Notebook: a nanobody against the ribosome maturation factor RimM

The target is RimM, a bacterial protein that assists the maturation of the small ribosomal subunit. The binder is a nanobody, a single antibody domain that reaches its target mostly through three loops, CDR1 to CDR3. Both chains are numbered sequentially.

Target, RimM: MAEVLVGRIGRPHGIRGEVTVEVRTDDPQARFAAGSVLFTDPAAAGPLRVEGSRMSGQIRLVAFAGVSDRDGAEALRGLRLLVDTDDLPQSQDPDEYYDHQLIGLTVRDRSGAVLGEITDVLHPPAAPVLQVGTEAGEVLVPFVAAIVPEVDVAGGFCVVDPPEGMFSPQADPDDAPDAADPG
Starting nanobody: QVQLQESGGGLVQAGGSLRLSCAASGNISSFGYLGWYRQAPGKEREFVAGIFGDGDAVYADSVKGRFTISRDNAKNTVYLQMNSLKPEDTAVYYCAVNETEAAALYGGLAYWGQGTQVTVSS

A model of the two together, with the target as the first chain:
Amino acid sequence: MAEVLVGRIGRPHGIRGEVTVEVRTDDPQARFAAGSVLFTDPAAAGPLRVEGSRMSGQIRLVAFAGVSDRDGAEALRGLRLLVDTDDLPQSQDPDEYYDHQLIGLTVRDRSGAVLGEITDVLHPPAAPVLQVGTEAGEVLVPFVAAIVPEVDVAGGFCVVDPPEGMFSPQADPDDAPDAADPG
Amino acid sequence: QVQLQESGGGLVQAGGSLRLSCAASGNISSFGYLGWYRQAPGKEREFVAGIFGDGDAVYADSVKGRFTISRDNAKNTVYLQMNSLKPEDTAVYYCAVNETEAAALYGGLAYWGQGTQVTVSS
């Protein structure tokens, strides 16, 4: 089942059926746009169609079709909101990527050499981090422009320009790796 | 009181087709959401397909392209056409409706049928 978590419903807000949503997506404006259909966990509580969404300070508020009072909003508390990956746009914003677009991409260096494949995207508080599976094990790559200058989802790859040693675990001491000579 | 009756289930070989029907004893045109859910032994009930009052249909990823939901308001009936059936589709299939466009919800906000068994042999 290819479903992606985009949020979790919190408390009712006001008397007109709005709920708070703990956002778990990099593109909440698209995911909670009016007309969006979100699946739920538990599945029998949904799907839900978004009627509208707005910000109140730092809090995302969402109204769902058919949920027009506080009692209806309370019934939704705690539901996990999911989208089907087939329903997600591929390149709606060229500077923003969903986790499912990144997972599976081939990781190349600037010369085109294949270093590995993205196996997961981690979301620590500071910035997203790509988990890259290589022959030598997993490498954690910060998802920032200085280290990942190019992402080509349609081509199935991304290009990294990482700090020296990020992808080069220590070799056998008899074969000690040379530091790249800056030329 | 709204009662729902599912029909059309049965035993079918893998790759075969079935058409499920859900007939409502009330005015189905007054419901904002109608959907199909299924439950395999030992598993939780899962969403299969749903249709909103404006005709917009949604599908679980596992059935997309194989199943089609439709409604016939004149007959107070919702249908689920199931093609290319797999053994993994074996389950009891439930119809659910809600008077609002909110999908099947907790707390008696939705009406559920008794279910119809679909068994897909390999």

The site poses a mixed chemical problem. Much of it is nonpolar: target Val37, Phe39 and Pro47 lie near a run of small alanines, Ala43 to Ala45. Amid this sits one positive charge, target Arg49, while target Asp84, Asp86 and Asp87 make one edge acidic. Target Ala65 and Gly66 offer backbone to hydrogen-bond with. A binder has to cover the greasy surface, answer the charges with opposite ones, and fit closely where the target's side chains are small.

Everything below, structures and outcomes alike, is computed rather than measured, and any of it could be wrong. Each mutant is compared with the baseline, the best design so far.

Mutant 1. The substitution is Ala102→Phe, in CDR3. It is far inferior to the baseline by the score, and the baseline stays. In the baseline, Ala102 shares a backbone-to-backbone hydrogen bond with target Ala65 and its small side chain packs against target Gly66. The model finds no dependable placement for Phe102. A likely reason is size: a large ring has to fit where a methyl group sat close to the target.

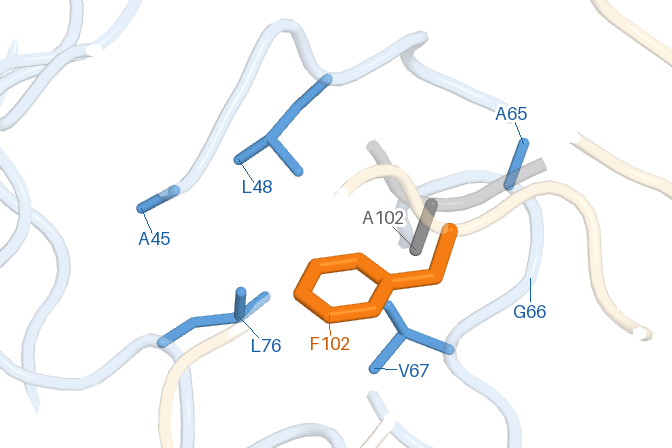
Close-up of Ala102→Phe, with the old side chain in gray, the new one in orange and target residues Ala45, Leu48, Ala65, Gly66, Val67 and Leu76 in blue. Here and below, any dashes link polar atoms that lie close in one sampled model; the text counts only contacts that most of the models share.

Mutant 2. Two substitutions come together: Tyr33→Thr in CDR1 and Tyr59→Thr in CDR2. The pair is expected to be a much weaker binder, so the baseline is kept. Tyr33 packs on target Pro47, and Tyr59 only grazes target Phe39 and Asp84. Neither threonine is placed reliably. Threonine is smaller and has no aromatic ring, so lost cover over Pro47 may contribute, but the pair cannot be separated.

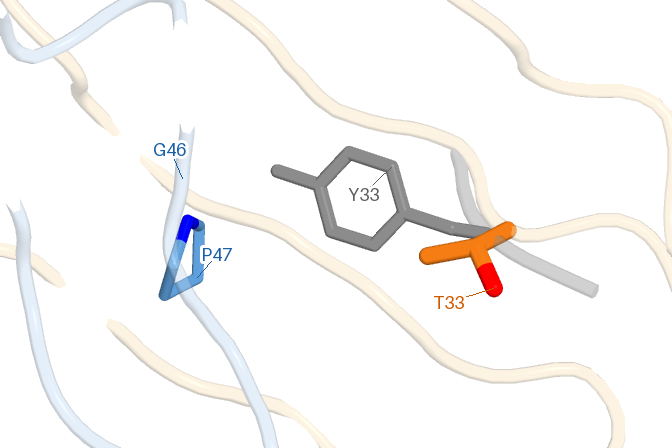
Close-up of Tyr33→Thr, the variant laid onto the earlier design's pose, with target residues Gly46 and Pro47.

Mutant 3. The substitution is Asp56→Asn, in CDR2. By the model it is about as likely to bind as the baseline, which stays in place. Asp56 forms a salt bridge with target Arg49; the uncharged Asn56 merely brushes Arg49 and target Val37. The loss may cost little because binder Asp54 and Glu101 also form salt bridges with that arginine in the baseline.

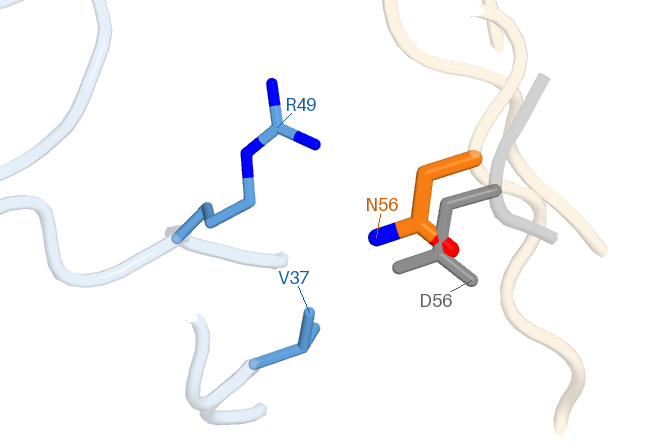
Close-up of Asp56→Asn, with target residues Val37 and Arg49.

Mutant 4. Three substitutions are made: Tyr33→Leu, Tyr59→Ser and Ala102→Ser. The mutant underperforms badly in silico and is not carried forward. The affected contacts are Tyr33's packing on target Pro47, Tyr59's light touch on Phe39 and Asp84, and Ala102's place beside target Ala65 and Gly66. None of the new residues has a trustworthy position. Leu33 remains nonpolar but lacks the ring, which may matter against proline; the result cannot be pinned on any one change.

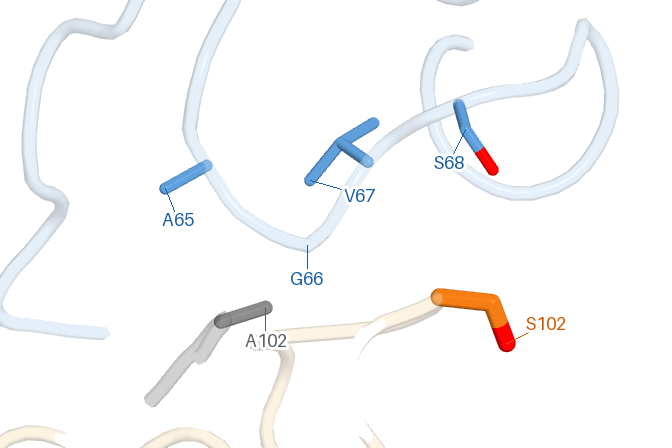
Close-up of Ala102→Ser, the variant laid onto the earlier design's pose, with target residues Ala65, Gly66, Val67 and Ser68.

Mutant 5. The substitution is Ala104→Gln, in CDR3. It is much less likely to bind, by the model, and the baseline holds. Ala104 makes only slight contact with target Ala45 and Gly46, and the model is unsure where Gln104 goes. Glutamine is both larger and more polar than alanine, which probably suits this tight, largely nonpolar neighborhood poorly.

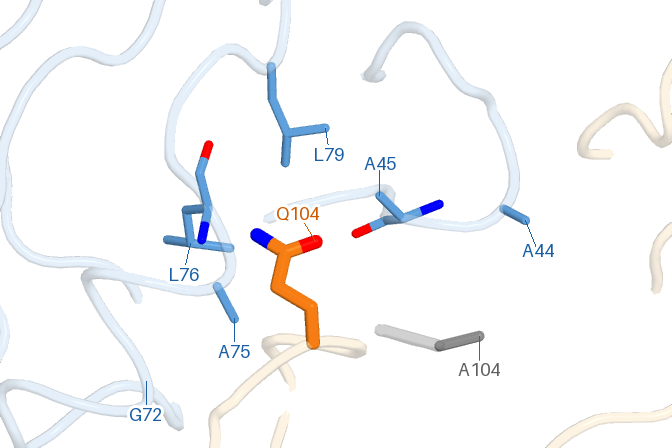
Close-up of Ala104→Gln, the variant laid onto the earlier design's pose, with target residues Ala44, Ala45, Gly72, Ala75, Leu76 and Leu79.

Mutant 6. Phe52→Tyr in CDR2 is combined with Ala104→Pro in CDR3. The combination is inferior by the score, plainly though not drastically, and the baseline stands. Phe52 packs on target Arg49, while Ala104 has its light contact with Ala45 and Gly46. Neither replacement can be located with confidence. Tyrosine adds a polar hydroxyl to the ring, a possible cost, but nothing here says which substitution does the harm.

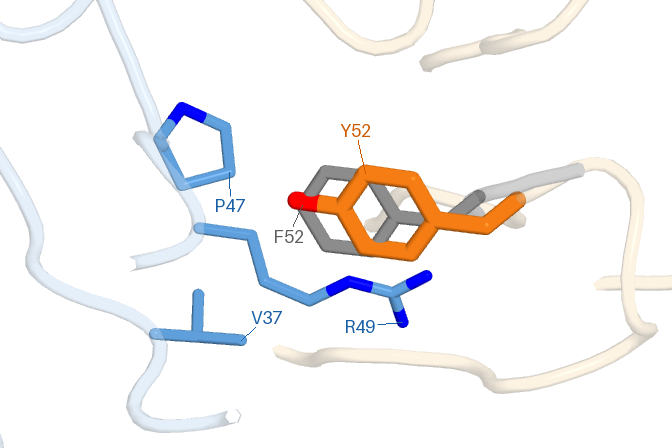
Close-up of Phe52→Tyr, with target residues Val37, Pro47 and Arg49.

Mutant 7. Asp56→Leu in CDR2 is combined with Ala104→Pro in CDR3. This mutant outperforms the baseline in silico by a clear margin and becomes the new baseline. The listed contacts do not explain why: Asp56's salt bridge with target Arg49 is gone, Leu56 only skims Val37 and Arg49, Pro104 has no lasting contact, and binder Trp112 no longer packs on target Ala44. Leucine's nonpolar character may suit the neighborhood of Val37, but the gain belongs to the pair.

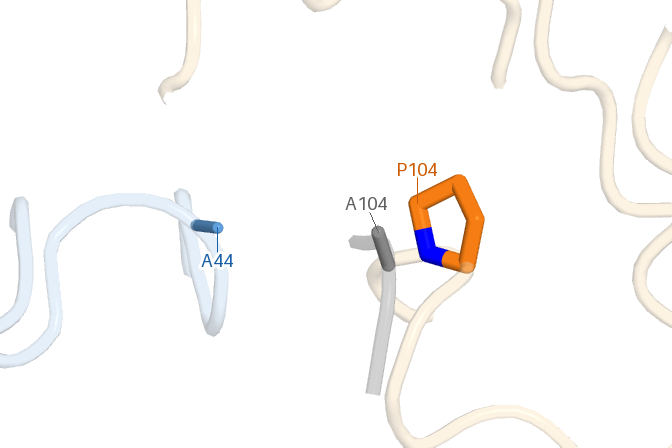
Close-up of Ala104→Pro, with target residue Ala44.

Mutant 8. The substitution is Val58→Gln, in CDR2. It is expected to be a far weaker binder, and the baseline is unchanged. Val58 packs on target Val37, one nonpolar side chain against another. Gln58 receives no reliable placement. Its longer, polar side chain is probably a poor match for this greasy spot.

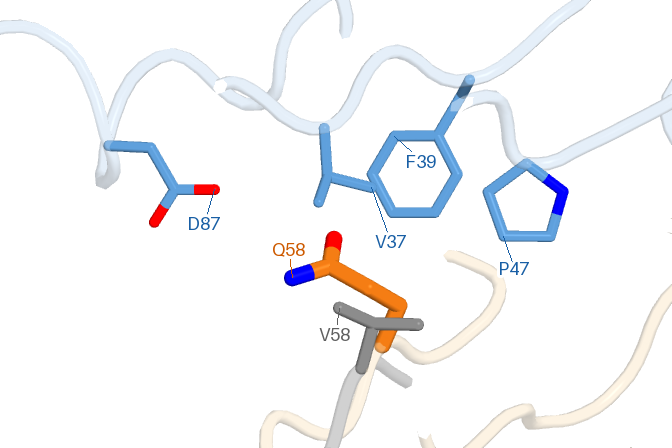
Close-up of Val58→Gln, with target residues Val37, Phe39, Pro47 and Asp87.

Mutant 9. The substitution is Leu105→Met, in CDR3. The score barely separates it from the baseline, which is retained. Leu105 packs on target Ala44; Met105 packs on Ala44 and also on Ala45. Both side chains are nonpolar and similar in size, which probably explains the near tie.

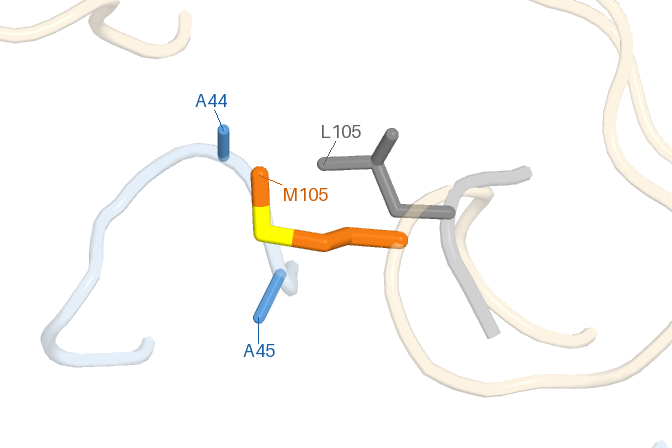
Close-up of Leu105→Met, with target residues Ala44 and Ala45.

Mutant 10. Three substitutions are made: Leu56→Asp, which restores the starting residue, Ala102→Phe and Leu105→Ile. By the model this mutant is much less likely to bind, and the baseline remains. Before the change, Leu56 skims target Val37 and Arg49, Ala102 packs on Gly66 and Leu105 packs on Ala44. All three new side chains lack a dependable position. Phe102 is a natural suspect, since its bulk also fared badly alone in the starting design, but the other two changes are not cleared.

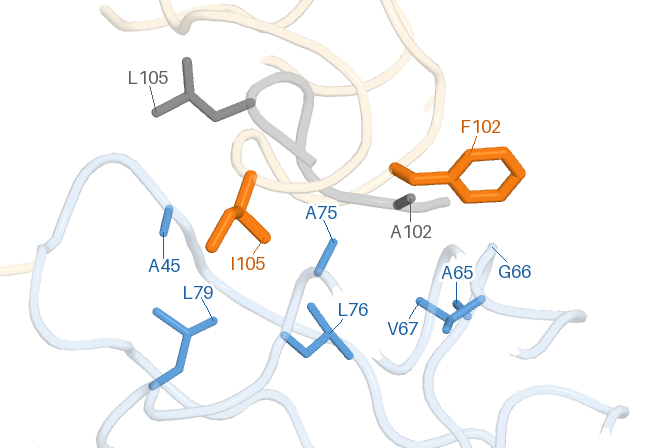
Close-up of Ala102→Phe and Leu105→Ile, with target residues Ala45, Ala65, Gly66, Val67, Ala75, Leu76 and Leu79.

Mutant 11. Tyr33→Asn in CDR1 is paired with Tyr106→Gln in CDR3. The pair underperforms heavily in silico and is dropped. Tyr33 packs on target Pro47, while Tyr106 covers a nonpolar group, target Ala45, Ala75, Leu76 and Leu79. The model settles on no clear position for either new residue. Both substitutions trade an aromatic ring for a polar amide, which probably covers such surfaces less well; their shares cannot be told apart.

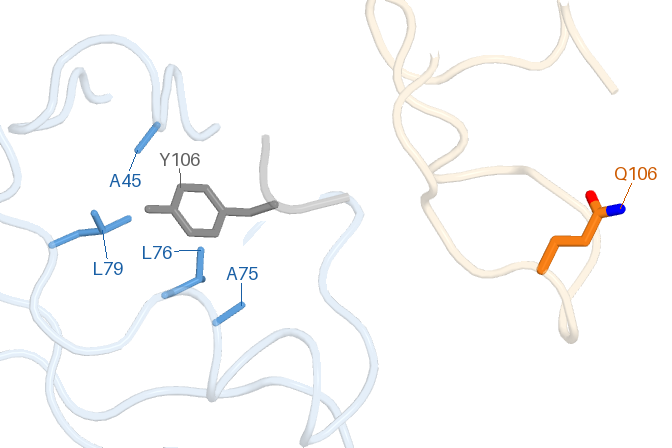
Close-up of Tyr106→Gln, the variant laid onto the earlier design's pose, with target residues Ala45, Ala75, Leu76 and Leu79.

Mutant 12. Three substitutions come together: Phe52→Trp in CDR2, with Asn98→Ser and Ala103→Leu in CDR3. The mutant is clearly superior by the score and becomes the new baseline. Phe52 packs on target Arg49 alone, whereas Trp52 reaches Val37 and Pro47 as well. Residue 98 has no lasting contact before or after. Ala103's packing on target Gly46 gives way to a light touch of Leu103 on Ala44 and Ala45. Nearby, Leu105 gains Ala45 and Trp112 regains Ala44, while Tyr106 loses Ala45 and Leu79. Tryptophan's larger aromatic surface may help, but the three changes are not isolated.

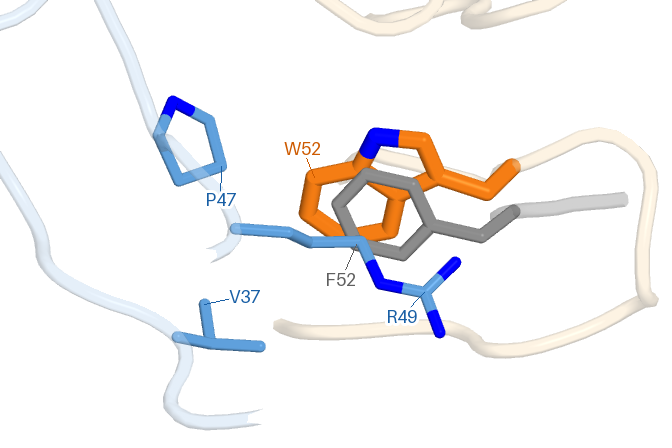
Close-up of Phe52→Trp, with target residues Val37, Pro47 and Arg49.

Mutant 13. The substitution is Val58→Leu, in CDR2. It is expected to be a much weaker binder, so the baseline stays. The contacts alone would not suggest this: Val58 packs on target Val37, and Leu58 packs on Val37, Phe39 and Pro47. Perhaps the spot has little room for anything larger than valine, which would also fit the poor result for Gln58.

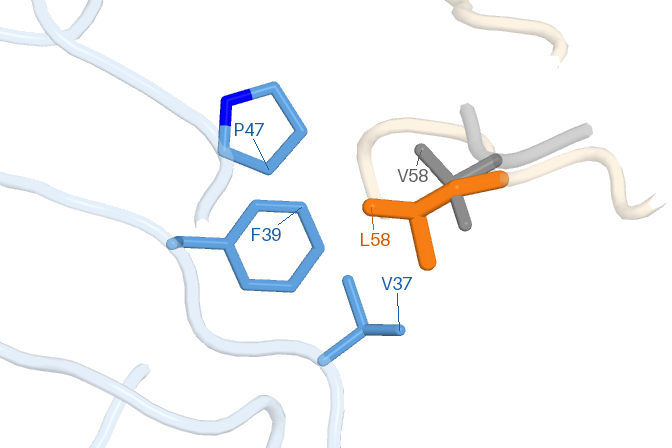
Close-up of Val58→Leu, with target residues Val37, Phe39 and Pro47.

Mutant 14. Asp54→Arg in CDR2 is paired with Tyr106→Leu in CDR3. The model rates the pair far less likely to bind, and the baseline is kept. Asp54 forms a salt bridge with target Arg49, and Tyr106 packs on target Ala75. The new side chains have no reliable placement. Arg54 would bring positive charge toward positive charge, a plausible source of trouble, though the loss of Tyr106 may share the blame.

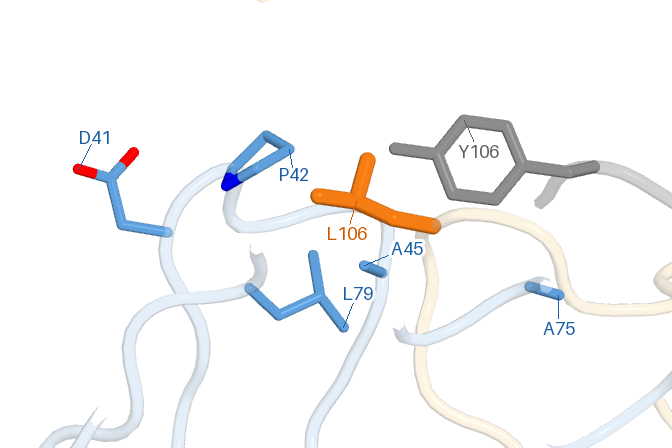
Close-up of Tyr106→Leu, the variant laid onto the earlier design's pose, with target residues Asp41, Pro42, Ala45, Ala75 and Leu79.

Mutant 15. The substitution is Leu103→Tyr, in CDR3. It is inferior by the score, and by a large margin; the baseline is unchanged. Leu103 lightly touches target Ala44 and Ala45, while Tyr103 packs on Ala45 and Gly46, and Ala102 regains its backbone hydrogen bond with target Ala65. On paper these are gains, so the contacts leave the result unexplained.

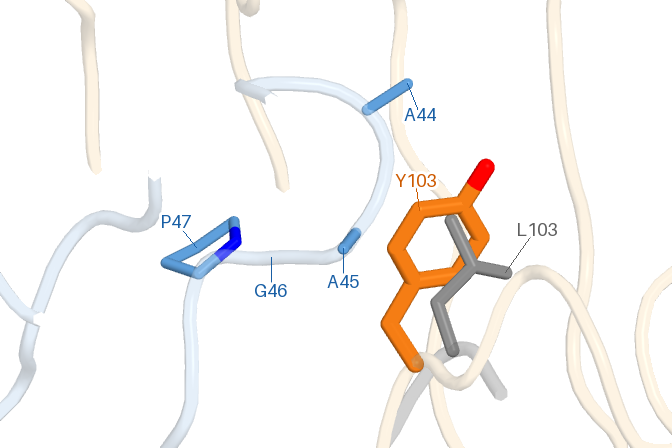
Close-up of Leu103→Tyr, with target residues Ala44, Ala45, Gly46 and Pro47.

Mutant 16. The substitution is Leu105→Ile, in CDR3. It outperforms the baseline in silico, clearly, and replaces it. Leu105 packs on target Ala45, but Ile105 keeps no steady contact, and Tyr106 loses its packing on target Ala75. The visible changes are all losses, so the reason for the predicted gain lies outside these contacts.

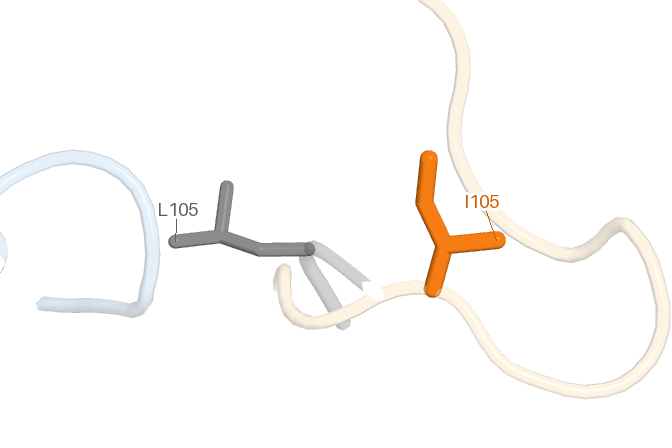
Close-up of Leu105→Ile, the old binder laid onto the new pose, with no target residue close enough to be drawn.

Mutant 17. Three substitutions are made: Tyr33→Lys, Asp54→Gly and Pro104→Glu. The mutant is expected to bind far more weakly, and the baseline holds. At stake are Tyr33's packing on target Pro47, Asp54's salt bridge with target Arg49, and Pro104's packing on target Ala45 and Leu76. The model cannot place the replacements reliably. Glycine has no charge to offer Arg49, and Glu104 puts charge beside nonpolar residues; either could hurt, and the trial does not separate them.

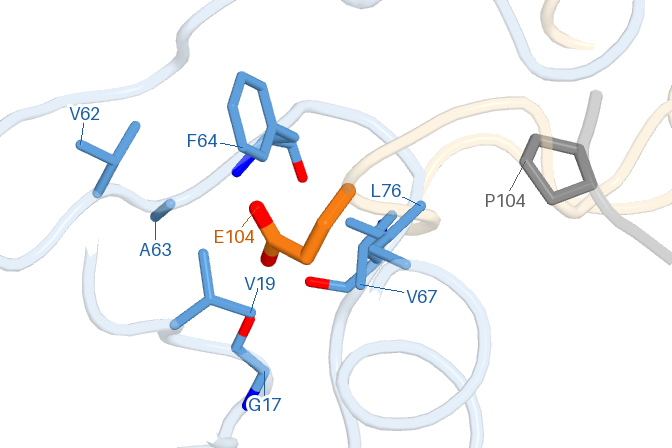
Close-up of Pro104→Glu, the variant laid onto the earlier design's pose, with target residues Gly17, Val19, Val62, Ala63, Phe64, Val67 and Leu76.

Mutant 18. Three substitutions are made: Tyr33→Thr, Leu103→Ile and Tyr106→Leu. The mutant underperforms severely in silico, and the baseline stays. Tyr33 packs on target Pro47, Leu103 grazes Ala44 and Gly46, and Tyr106 now packs on target Asp71 and Gly72. No new side chain is positioned with any certainty. Two aromatic rings disappear at once, a likely cost, though Ile103 may also play a part.

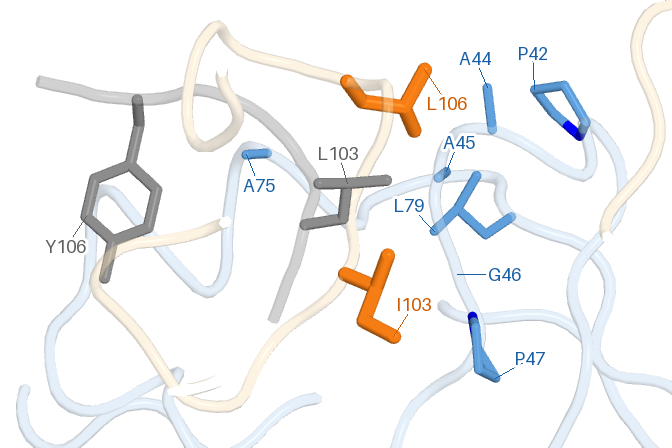
Close-up of Tyr106→Leu and Leu103→Ile, the variant laid onto the earlier design's pose, with target residues Pro42, Ala44, Ala45, Gly46, Pro47, Ala75 and Leu79.

The best design overall is therefore mutant 16. It carries Phe52→Trp, Asp56→Leu, Asn98→Ser, Ala103→Leu, Ala104→Pro and Leu105→Ile, and is predicted to be a far stronger binder than the start.

Final nanobody: QVQLQESGGGLVQAGGSLRLSCAASGNISSFGYLGWYRQAPGKEREFVAGIWGDGLAVYADSVKGRFTISRDNAKNTVYLQMNSLKPEDTAVYYCAVSETEALPIYGGLAYWGQGTQVTVSS

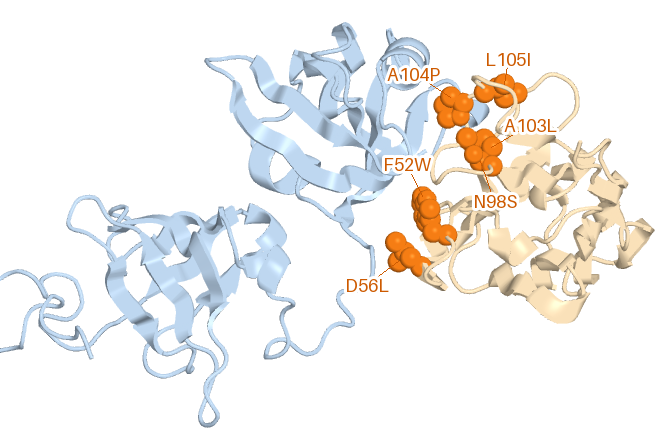
The whole final complex, with the target in pale blue, the binder in pale orange and the side chains that differ from the start as orange spheres.

What this target wants from a binder, as far as the predictions go, is nonpolar cover with a few well-placed charges. In CDR2, they favor valine at 58: both replacements tried alone, one polar and one nonpolar, do much worse. They favor a broad aromatic at 52, where tryptophan spans target Val37, Pro47 and Arg49, though it arrived with two other changes. Position 56 does not seem to need its negative charge, and leucine there belongs to a winning pair. Asp54 is worth keeping as the partner of target Arg49; both mutants that lose it fail, but never through that change alone.

Tyrosine looks valuable at 33, against target Pro47, and at 106, though every test of either came with other substitutions. In CDR3, Ala102 should stay small, since phenylalanine fails there even alone. At 103 leucine is favored over tyrosine, and at 104 proline sits in the best design while glutamine alone does badly. At 105 isoleucine is favored, for reasons the contacts do not show.

Some of the interface is never tested. Binder Lys64 forms salt bridges with target Asp84 and Asp87, the Tyr37 side chain hydrogen-bonds to the backbone of target Gly46, and Phe47 packs on Phe39 and Pro47; all three look worth keeping. Binder Asp61 sits close to the like charge of target Asp84, a possible weak point. The main things to avoid are bulk at 102, any side chain larger than valine at 58, and positive charge facing Arg49. More contacts alone are no guarantee: Leu58 and Tyr103 both gain them and are still predicted to be much worse.